# Substitutions in a minibinder against a Wenyingzhuangia lipoprotein

A tyrosine in a loop marks one end of the binding site on the target, a beta-barrel fold lipoprotein from Wenyingzhuangia. The binder is a helical protein of 93 residues. All structures and changes in binding described here come from computation, not experiment.

Target sequence: MKRKMISAIVVMTMLLIGCSKDDSEPINQDDTTDIVTTEKSIYKLVFTQRGEVENFTGALFFSGLSDDVYDVNTLEVVDGKEVFLGRTAIVNMHERKEGSYTFLTEEKTKSVHIVVTTSGYSITDVGVTYNMTVYKDDEEIFNQDFEVVKGSSSTPKSYVF

Starting binder: MEEEEEEKLKEEIIIFYEAIINYVLIFGIFAEEEAPELQIKIIEKIREIINKFKSGDKEDIDKLKELVDKAEENPESYEELIEFLKELIEELQ

In silico complex, binder last:
């Protein structure tokens, strides 16, 4: 249903189509940008871990998401080659060396779901940081540094872009 | 030398339990969602880790497997698995 409405009038069937531009042009009303948010994109995550990486453990979940469905396959780029990871990638980071790791959706999708869990070992000083940088069709949309805390695991960080 | 090897073994066991915790935390994100295929995939990964590691106390490992089976059947119980793993780590420190 519609609704109804934000501004005032109802039913114009008129309705007008008013809407008329609602279907075709992205400039009007209410946040025209929001109306276009259903477009699909290629998403890429660059995950970088630095420092005493042997002193922590972590895991990544990475998958494309459309309408509550993980709808596309995922890839890792290793030495310039794409390696298939399946529809949902669950990646163990604690056995990996210091460096950057790149994951991407194989096809366009509406969003990407990323979960990061980390645990600094309780018996060592950690000295580990990581960065998540996310791209949507090659445009950087997220870039944040994190520090790994010594001891029990951190709260999982879950993102949908 | 023997004391040094005992401490190294404790560190390996702690690392093993902490690695499992990370996967259980990811499972917990999906425990409240309608994503059974993903829940199963994560459980299988947890079992792979447990089955490869042979240095832990047999009774503790058996209890871990029991709690993993419980979480597979009732995903909301994953918190019991986290609590048990934290207790095991604490006892080794």
């Amino acid at each position: 249903m519609k609704r109804k409405m934000i501004s005032a009038i109802v039913v114009m069937t008129m309705l007008l189509i008013g809407c008329s531009k609602d279907d075709s042009e992205p400039i009007n009303q209410d946040d025209t940008t929001d109306i276009v948010t259903t477009e699909k994109s290629i998403y890429k995550l660059v995950f970088t871990q630095r420092g005493e990486v042997e002193n922590f453990t972590g895991a990544l979940f990475f998958s494309g998401l459309s309408d509550d469905v993980y709808d596309v396959n995922t890839l890792e780029v290793v030495d310039g080659k794409e390696v298939f990871l399946g529809r949902t990638a669950i990646v163990n980071m604690h056995e990996r060396k210091e460096g950057s790791y790149t994951f991407l959706t194989e096809e366009k999708t509406k969003s990407v779901h990323i979960v990061v869990t980390t645990s600094g070992y309780s018996i060592t000083d950690v000295g580990v940081t990581y960065n998540m940088t996310v791209y949507k069709d090659d445009e950087e949309i997220f870039n944040q540094d994190f520090e790994v805390v010594k001891g029990s695991s951190s709260t999982p960080k879950s993102y949908v872009f | 030398m023997e004391e040094e090897e005992e401490e190294k073994l404790k560190e390996e066991i702690i690392i093993f339990y902490e690695a499992i915790i990370n996967y259980v935390l990811i499972f917990g994100i999906f425990a409240e969602e309608e994503a059974p295929e993903l829940q199963i995939k994560i459980i299988e990964k947890i079992r792979e880790i447990i089955n490869k590691f042979k240095s832990g106390d047999k009774e503790d490992i058996d209890k871990l497997k029991e709690l993993v089976d419980k979480a597979e059947e009732n995903p909301e119980s994953y918190e019991e698995l986290i609590e048990f793993l934290k207790e095991l780590i604490e006892e080794l420190q």

The binder's first helix runs from that tyrosine, Tyr121, across the target's strands to Phe61, with its second helix alongside. Each mutant is built on and compared with the reference, the best design so far.

## I26V

Binder Ile26 rests on target Ala59. With valine, predicted affinity is essentially unchanged. Val26 only grazes target Ala59, Phe61, Val115 and Thr117, so a slightly smaller hydrophobic residue seems tolerable. The reference keeps isoleucine.

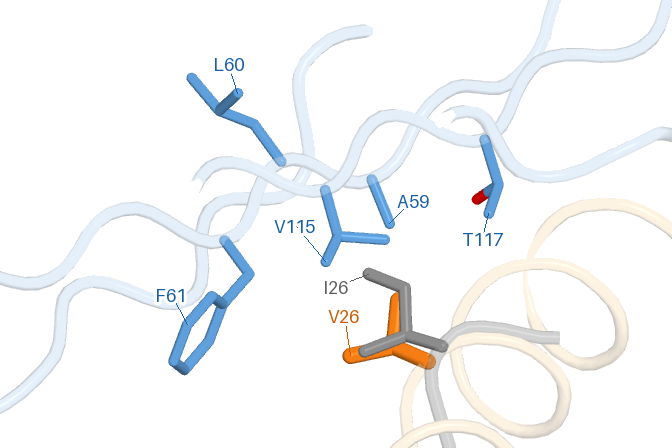
I26V near target Ala59, Phe61 and Val115, with the old side chain gray, the new one orange and target residues blue. Here and below, any dashes link polar atoms that lie close in one sampled model; the text follows the consensus of the predictions, so the two can differ.

## A19S and L38H

Binder Ala19 brushes target Thr57 and His94, while Leu38 packs against target Phe61, Tyr70 and Thr88. The modelled interface deteriorates sharply, leaving no reliable placement. Polar histidine may suit the aromatic patch poorly, though serine could share the blame.

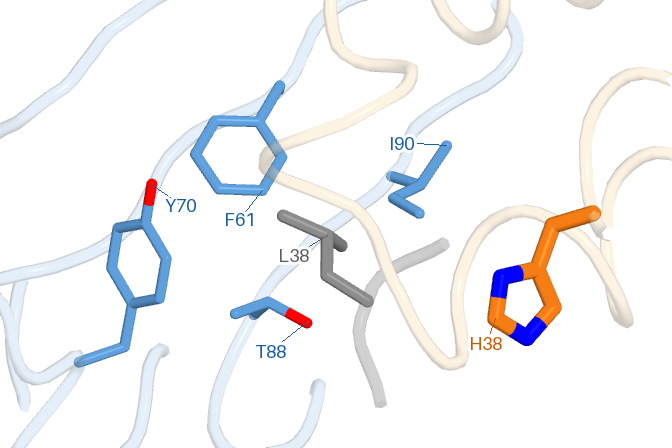
L38H, overlaid on the earlier pose, beside target Phe61, Tyr70 and Thr88.

## E18L

Binder Glu18 lies against target Tyr121. Leucine is predicted to stabilize the complex greatly. It keeps that contact and adds target Ser119, which now also hydrogen-bonds to binder Asn22. Covering this loop with an uncharged side chain probably avoids the cost of partly burying a carboxylate. E18L enters the reference.

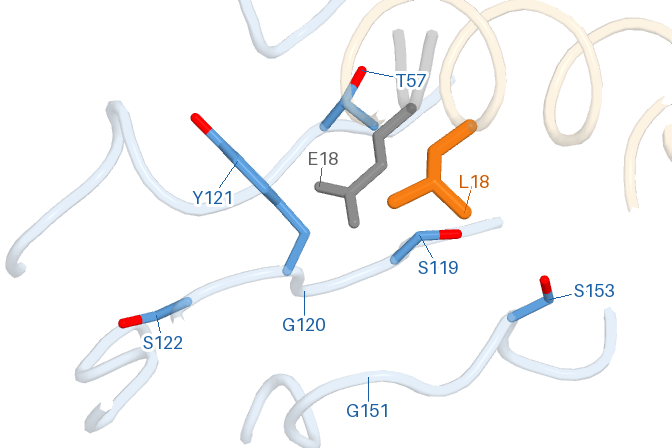
E18L beside target Ser119, Gly120 and Tyr121.

## E6I

Binder Glu6 has no lasting contact with the target. Predicted affinity is lower with isoleucine, which makes none either. The contacts do not explain the loss, and the mutant is dropped.

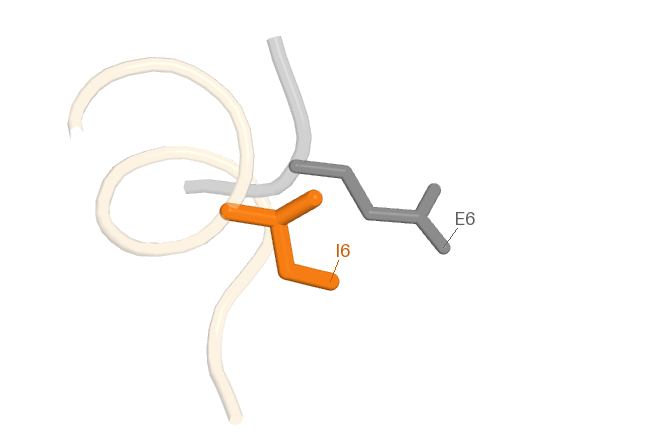
E6I, with no target residue near enough to draw.

## E11N, I21L, I29K and F30H

Binder Glu11 touches target Tyr121 and Ile123, and Ile21 skims target Ser153. Binder Ile29 covers target Val115 and Pro156, while Phe30 meets target Phe61, Tyr70 and His113. This mutant is predicted to destabilize the complex severely and has no dependable binding geometry. Making two neighbouring hydrophobic contacts polar is a plausible cause, but no substitution is isolated.

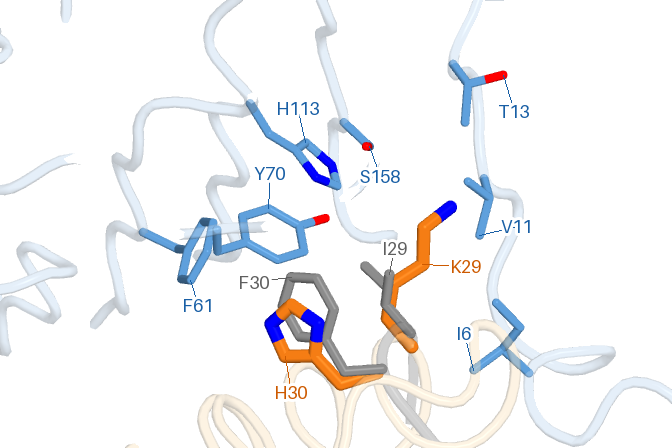
F30H and I29K, overlaid on the earlier pose, near target Phe61, Tyr70, His113 and Ser158.

## N22I and E76Y

Binder Asn22 hydrogen-bonds to the target's Thr57 backbone and to Thr117 and Ser119; Glu76 has no steady partner. Predicted affinity is far lower, and the binder's position becomes uncertain. Isoleucine cannot make those side-chain hydrogen bonds, which probably matters more than the change at 76.

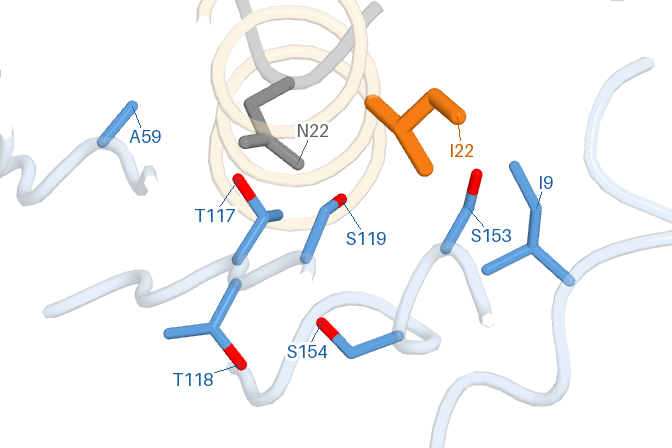
N22I, overlaid on the earlier pose, near target Thr117, Thr118 and Ser119.

## E11K and I15L

Binder Glu11 packs against target Tyr121 and Ile123, and Ile15 against target Thr57, His94 and Tyr121. The modelled interface improves. Lys11 stays on Tyr121 and hydrogen-bonds to target Asn55, while Leu15 sits among target Phe56, His94 and Tyr121. Lysine's reach or leucine's different branching could be responsible. Both pass into the reference.

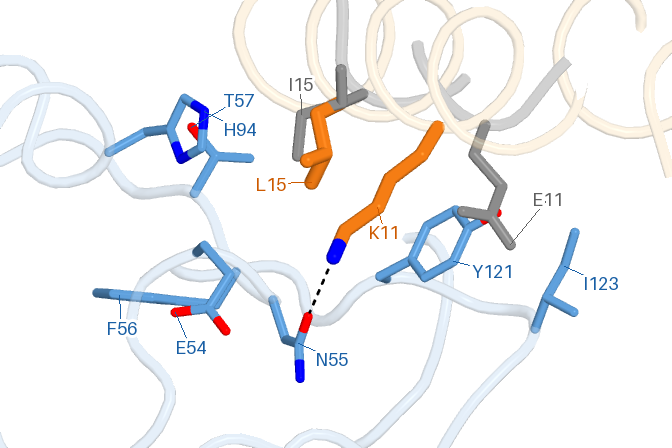
I15L and E11K near target Asn55, Phe56, His94 and Tyr121.

## L15W and A31L

Binder Leu15 contacts target Phe56, His94 and Tyr121, whereas Ala31 has no regular contact. The pair is predicted to destabilize the complex strongly. Trp15 keeps His94 but otherwise shifts to target Glu54 and Asn55, and binder Lys11 loses its packing. Leu31 gains no contact. The indole may be too bulky, although it is not tested alone.

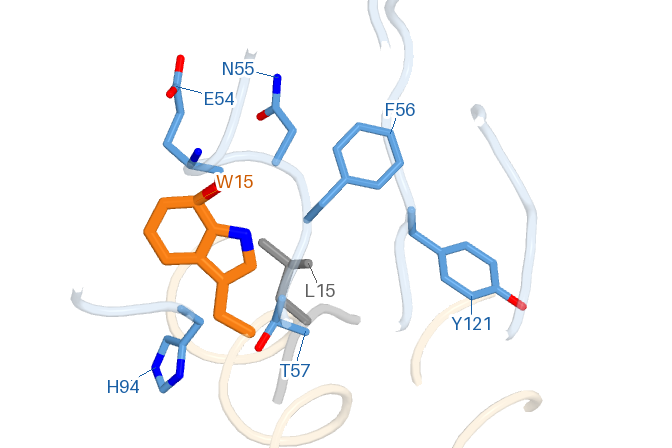
L15W among target Glu54, Asn55, Phe56, His94 and Tyr121.

## K45L

Binder Lys45 lies against target Ile90. With leucine, predicted affinity is much lower. Leu45 still touches Ile90, but binder Asn22, Ile26 and Phe30 each lose a packing contact while a few others form. Lysine's length or polar tip may help seat the binder, though the contacts leave the size of the loss unexplained.

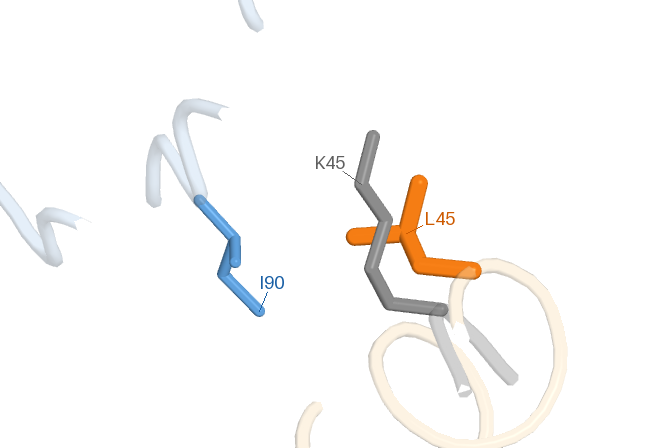
K45L beside target Ile90.

## N22T and I89Y

Binder Asn22 hydrogen-bonds to target Thr57, Thr117 and Ser119, and Ile89 just reaches target Ser122. The modelled interface deteriorates. Thr22 merely packs on Thr117, and Tyr89 remains peripheral. Threonine is polar but probably too short to reproduce asparagine's network; a contribution from Tyr89 cannot be excluded.

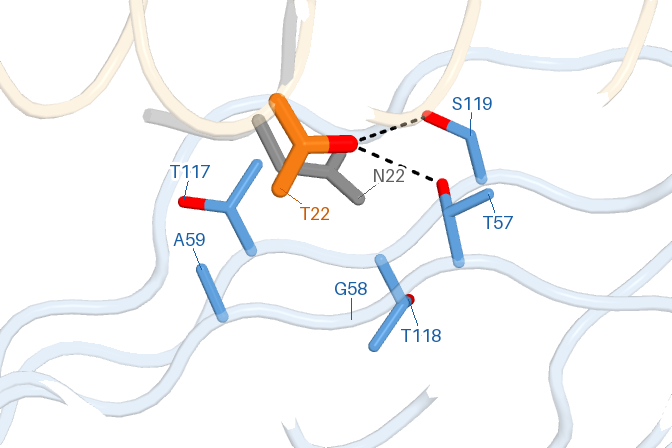
N22T near target Thr57, Thr117 and Ser119.

## K11T and I26S

Binder Lys11 engages target Asn55 and Tyr121, while Ile26 covers target Ala59 and Val115. Predicted affinity is far lower, with no trustworthy model of the complex. Threonine lacks lysine's reach, and serine puts a hydroxyl on a nonpolar patch. Either could account for the loss.

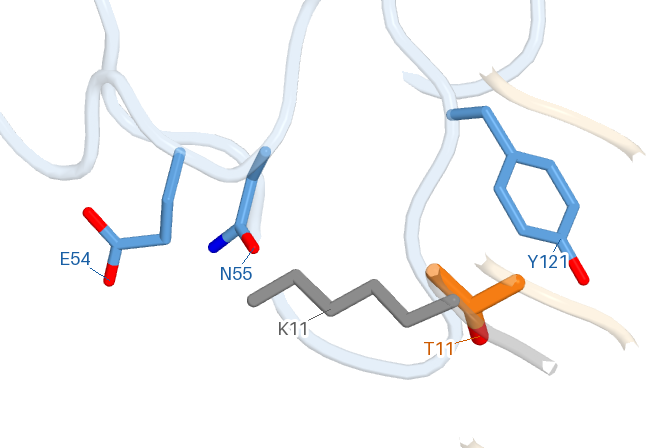
K11T near target Glu54, Asn55 and Tyr121.

## E33L

Binder Glu33 lightly touches target Tyr70 and His113. Leucine leaves the modelled interface about as good as before. It only brushes His113, probably burying too little surface to matter, and is not adopted here.

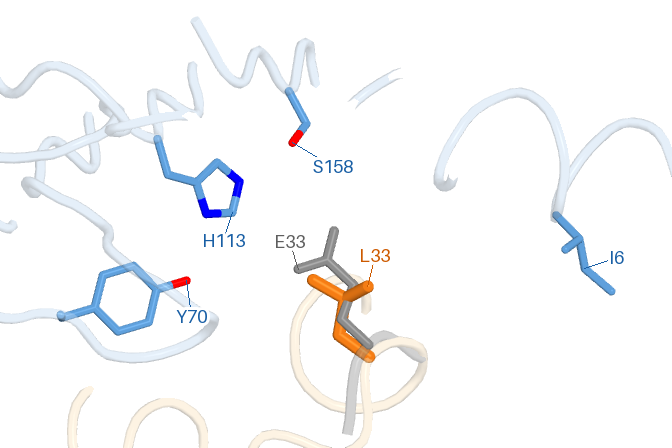
E33L near target Tyr70, His113 and Ser158.

## N22L, E33R, I42V and E76N

Binder Asn22 holds its hydrogen-bond network, and Glu33 skims target Tyr70 and His113. Binder Ile42 contacts target Ile90, and Glu76 meets target Met1. Together the substitutions are predicted to destabilize the complex greatly, and no convincing pose emerges. Losing the amide at 22 is again the likely cause, with three other changes clouding the inference.

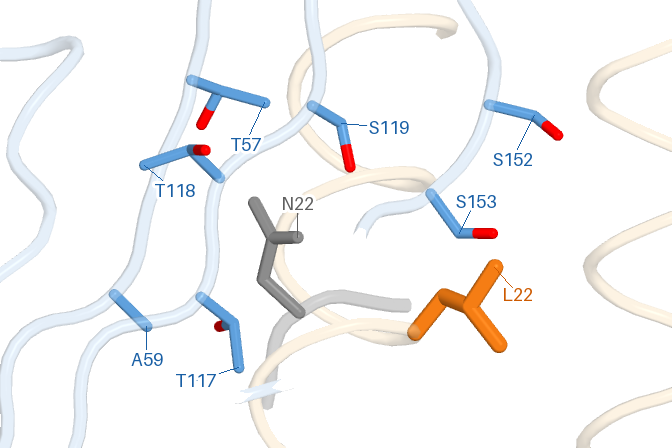
N22L, overlaid on the earlier pose, near target Thr57, Thr117 and Ser119.

## E7D, L18Y, I26M and I89F

Binder Glu7 and Ile89 graze target Tyr121 and Ser122, respectively. Binder Leu18 now packs on target Ser119 and Ser152, and Ile26 on target Ala59 and Val115. The modelled interface deteriorates markedly. Tyr18 moves to target Thr57 and Ser122, Met26 additionally reaches target Leu60 and Phe61, and Asp7 and Phe89 have no steady contacts. The larger or longer central side chains may disturb the helix's fit despite the added contacts.

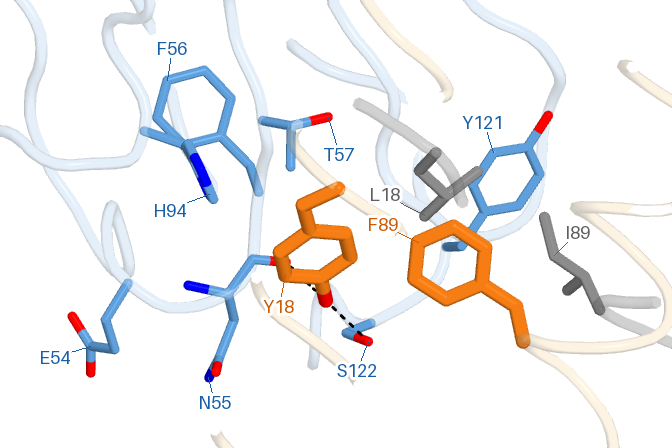
L18Y and I89F near target Thr57, Tyr121 and Ser122.

## Y23F

Binder Tyr23 packs on target Ala59, Ile90 and Asn92 and hydrogen-bonds to the Asn92 backbone. Predicted affinity is higher with phenylalanine. The hydrogen bond disappears, but the ring keeps its packing and adds target Val91. The hydroxyl perhaps cost more to bury than its bond returned. The reference takes Y23F.

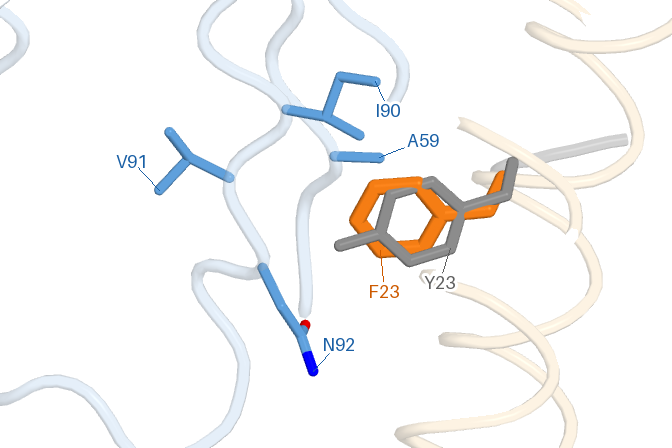
Y23F against target Ala59, Ile90, Val91 and Asn92.

## L15M

Binder Leu15 sits among target Phe56, His94 and Tyr121. Methionine makes no appreciable difference to predicted affinity. It adds target Asn55 and Thr57, but binder Lys11 and Ala19 lose their packing on those same residues, suggesting an even trade. Leucine stays.

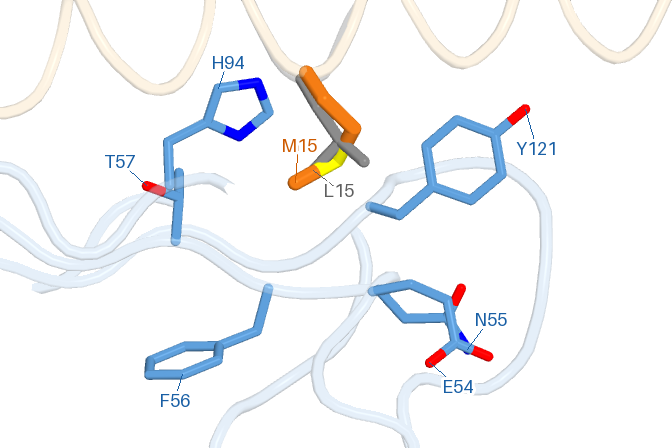
L15M near target Asn55, Phe56, Thr57, His94 and Tyr121.

## E33L, L38V, K41R and E90S

Binder Leu38 packs on target Phe61, Tyr70 and Thr88, while Lys41 only brushes target Thr88 and Ile90. Binder Glu33 and Glu90 have no persistent contacts. The combination is predicted to stabilize the complex. Arg41 hydrogen-bonds to target Thr88 and the Tyr70 backbone, and lies against target Arg87 despite their like charges. Val38 retains both aromatic contacts, and binder Ile26 and Phe30 pack more extensively. Leu33 stays marginal and Ser90 makes no contact.

Arginine's bonds and the room left by valine may both help. Only E33L has been tried alone, with little effect on an earlier reference. All four are carried forward.

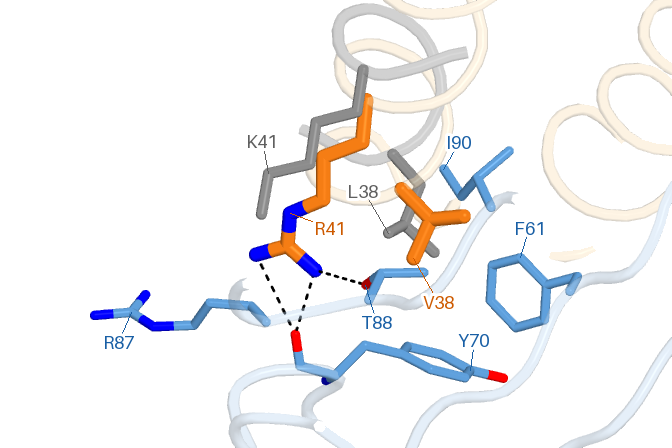
K41R and L38V near target Phe61, Tyr70, Arg87 and Thr88.

## The resulting design

This last mutant is the best overall, carrying E11K, I15L, E18L, Y23F, E33L, L38V, K41R and E90S. Its interface is modelled with confidence, and its predicted affinity is far higher than at the start.

Final binder: MEEEEEEKLKKEIILFYLAIINFVLIFGIFAELEAPEVQIRIIEKIREIINKFKSGDKEDIDKLKELVDKAEENPESYEELIEFLKELISELQ

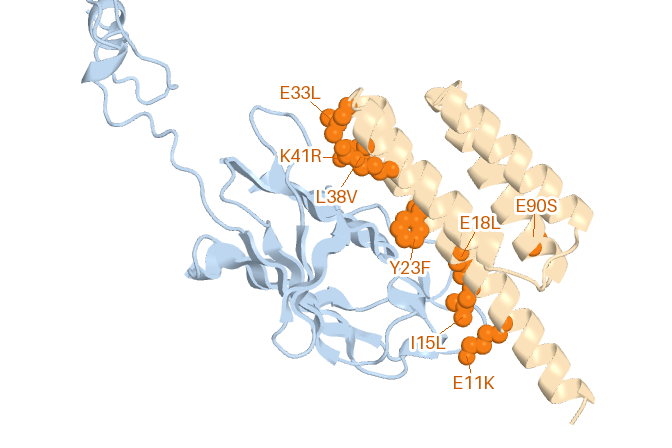
The whole final complex, with the target pale blue, the binder pale orange and side chains that differ from the start as orange spheres.

## What the target wants

Around target Tyr121, the predictions favor medium-sized nonpolar binder residues: leucine at 18, and leucine or methionine at 15, with Lys11 reaching target Asn55. At the centre they favor binder Asn22, whose amide suits the target's threonines and serines. Every mutant replacing it fares worse, though each carries other substitutions too.

Across target Ala59, Phe61, Tyr70, Ile90, Val115 and Pro156, the preference is for hydrophobic cover: phenylalanine at binder positions 23 and 30, isoleucine or valine at 26, and aliphatic residues at 29 and 38. At the edge, the favored design uses long basic side chains. Binder Arg41 bonds to target Tyr70 and Thr88, Lys45 to the target's Ile90 backbone, and Lys52 forms a salt bridge with target Glu95.

The predictions argue against leucine at binder position 45 and isoleucine at 6. More tentatively, because the evidence comes from combined substitutions, they disfavor large aromatics at 15 and 18 and polar residues at 26, 29, 30 and 38.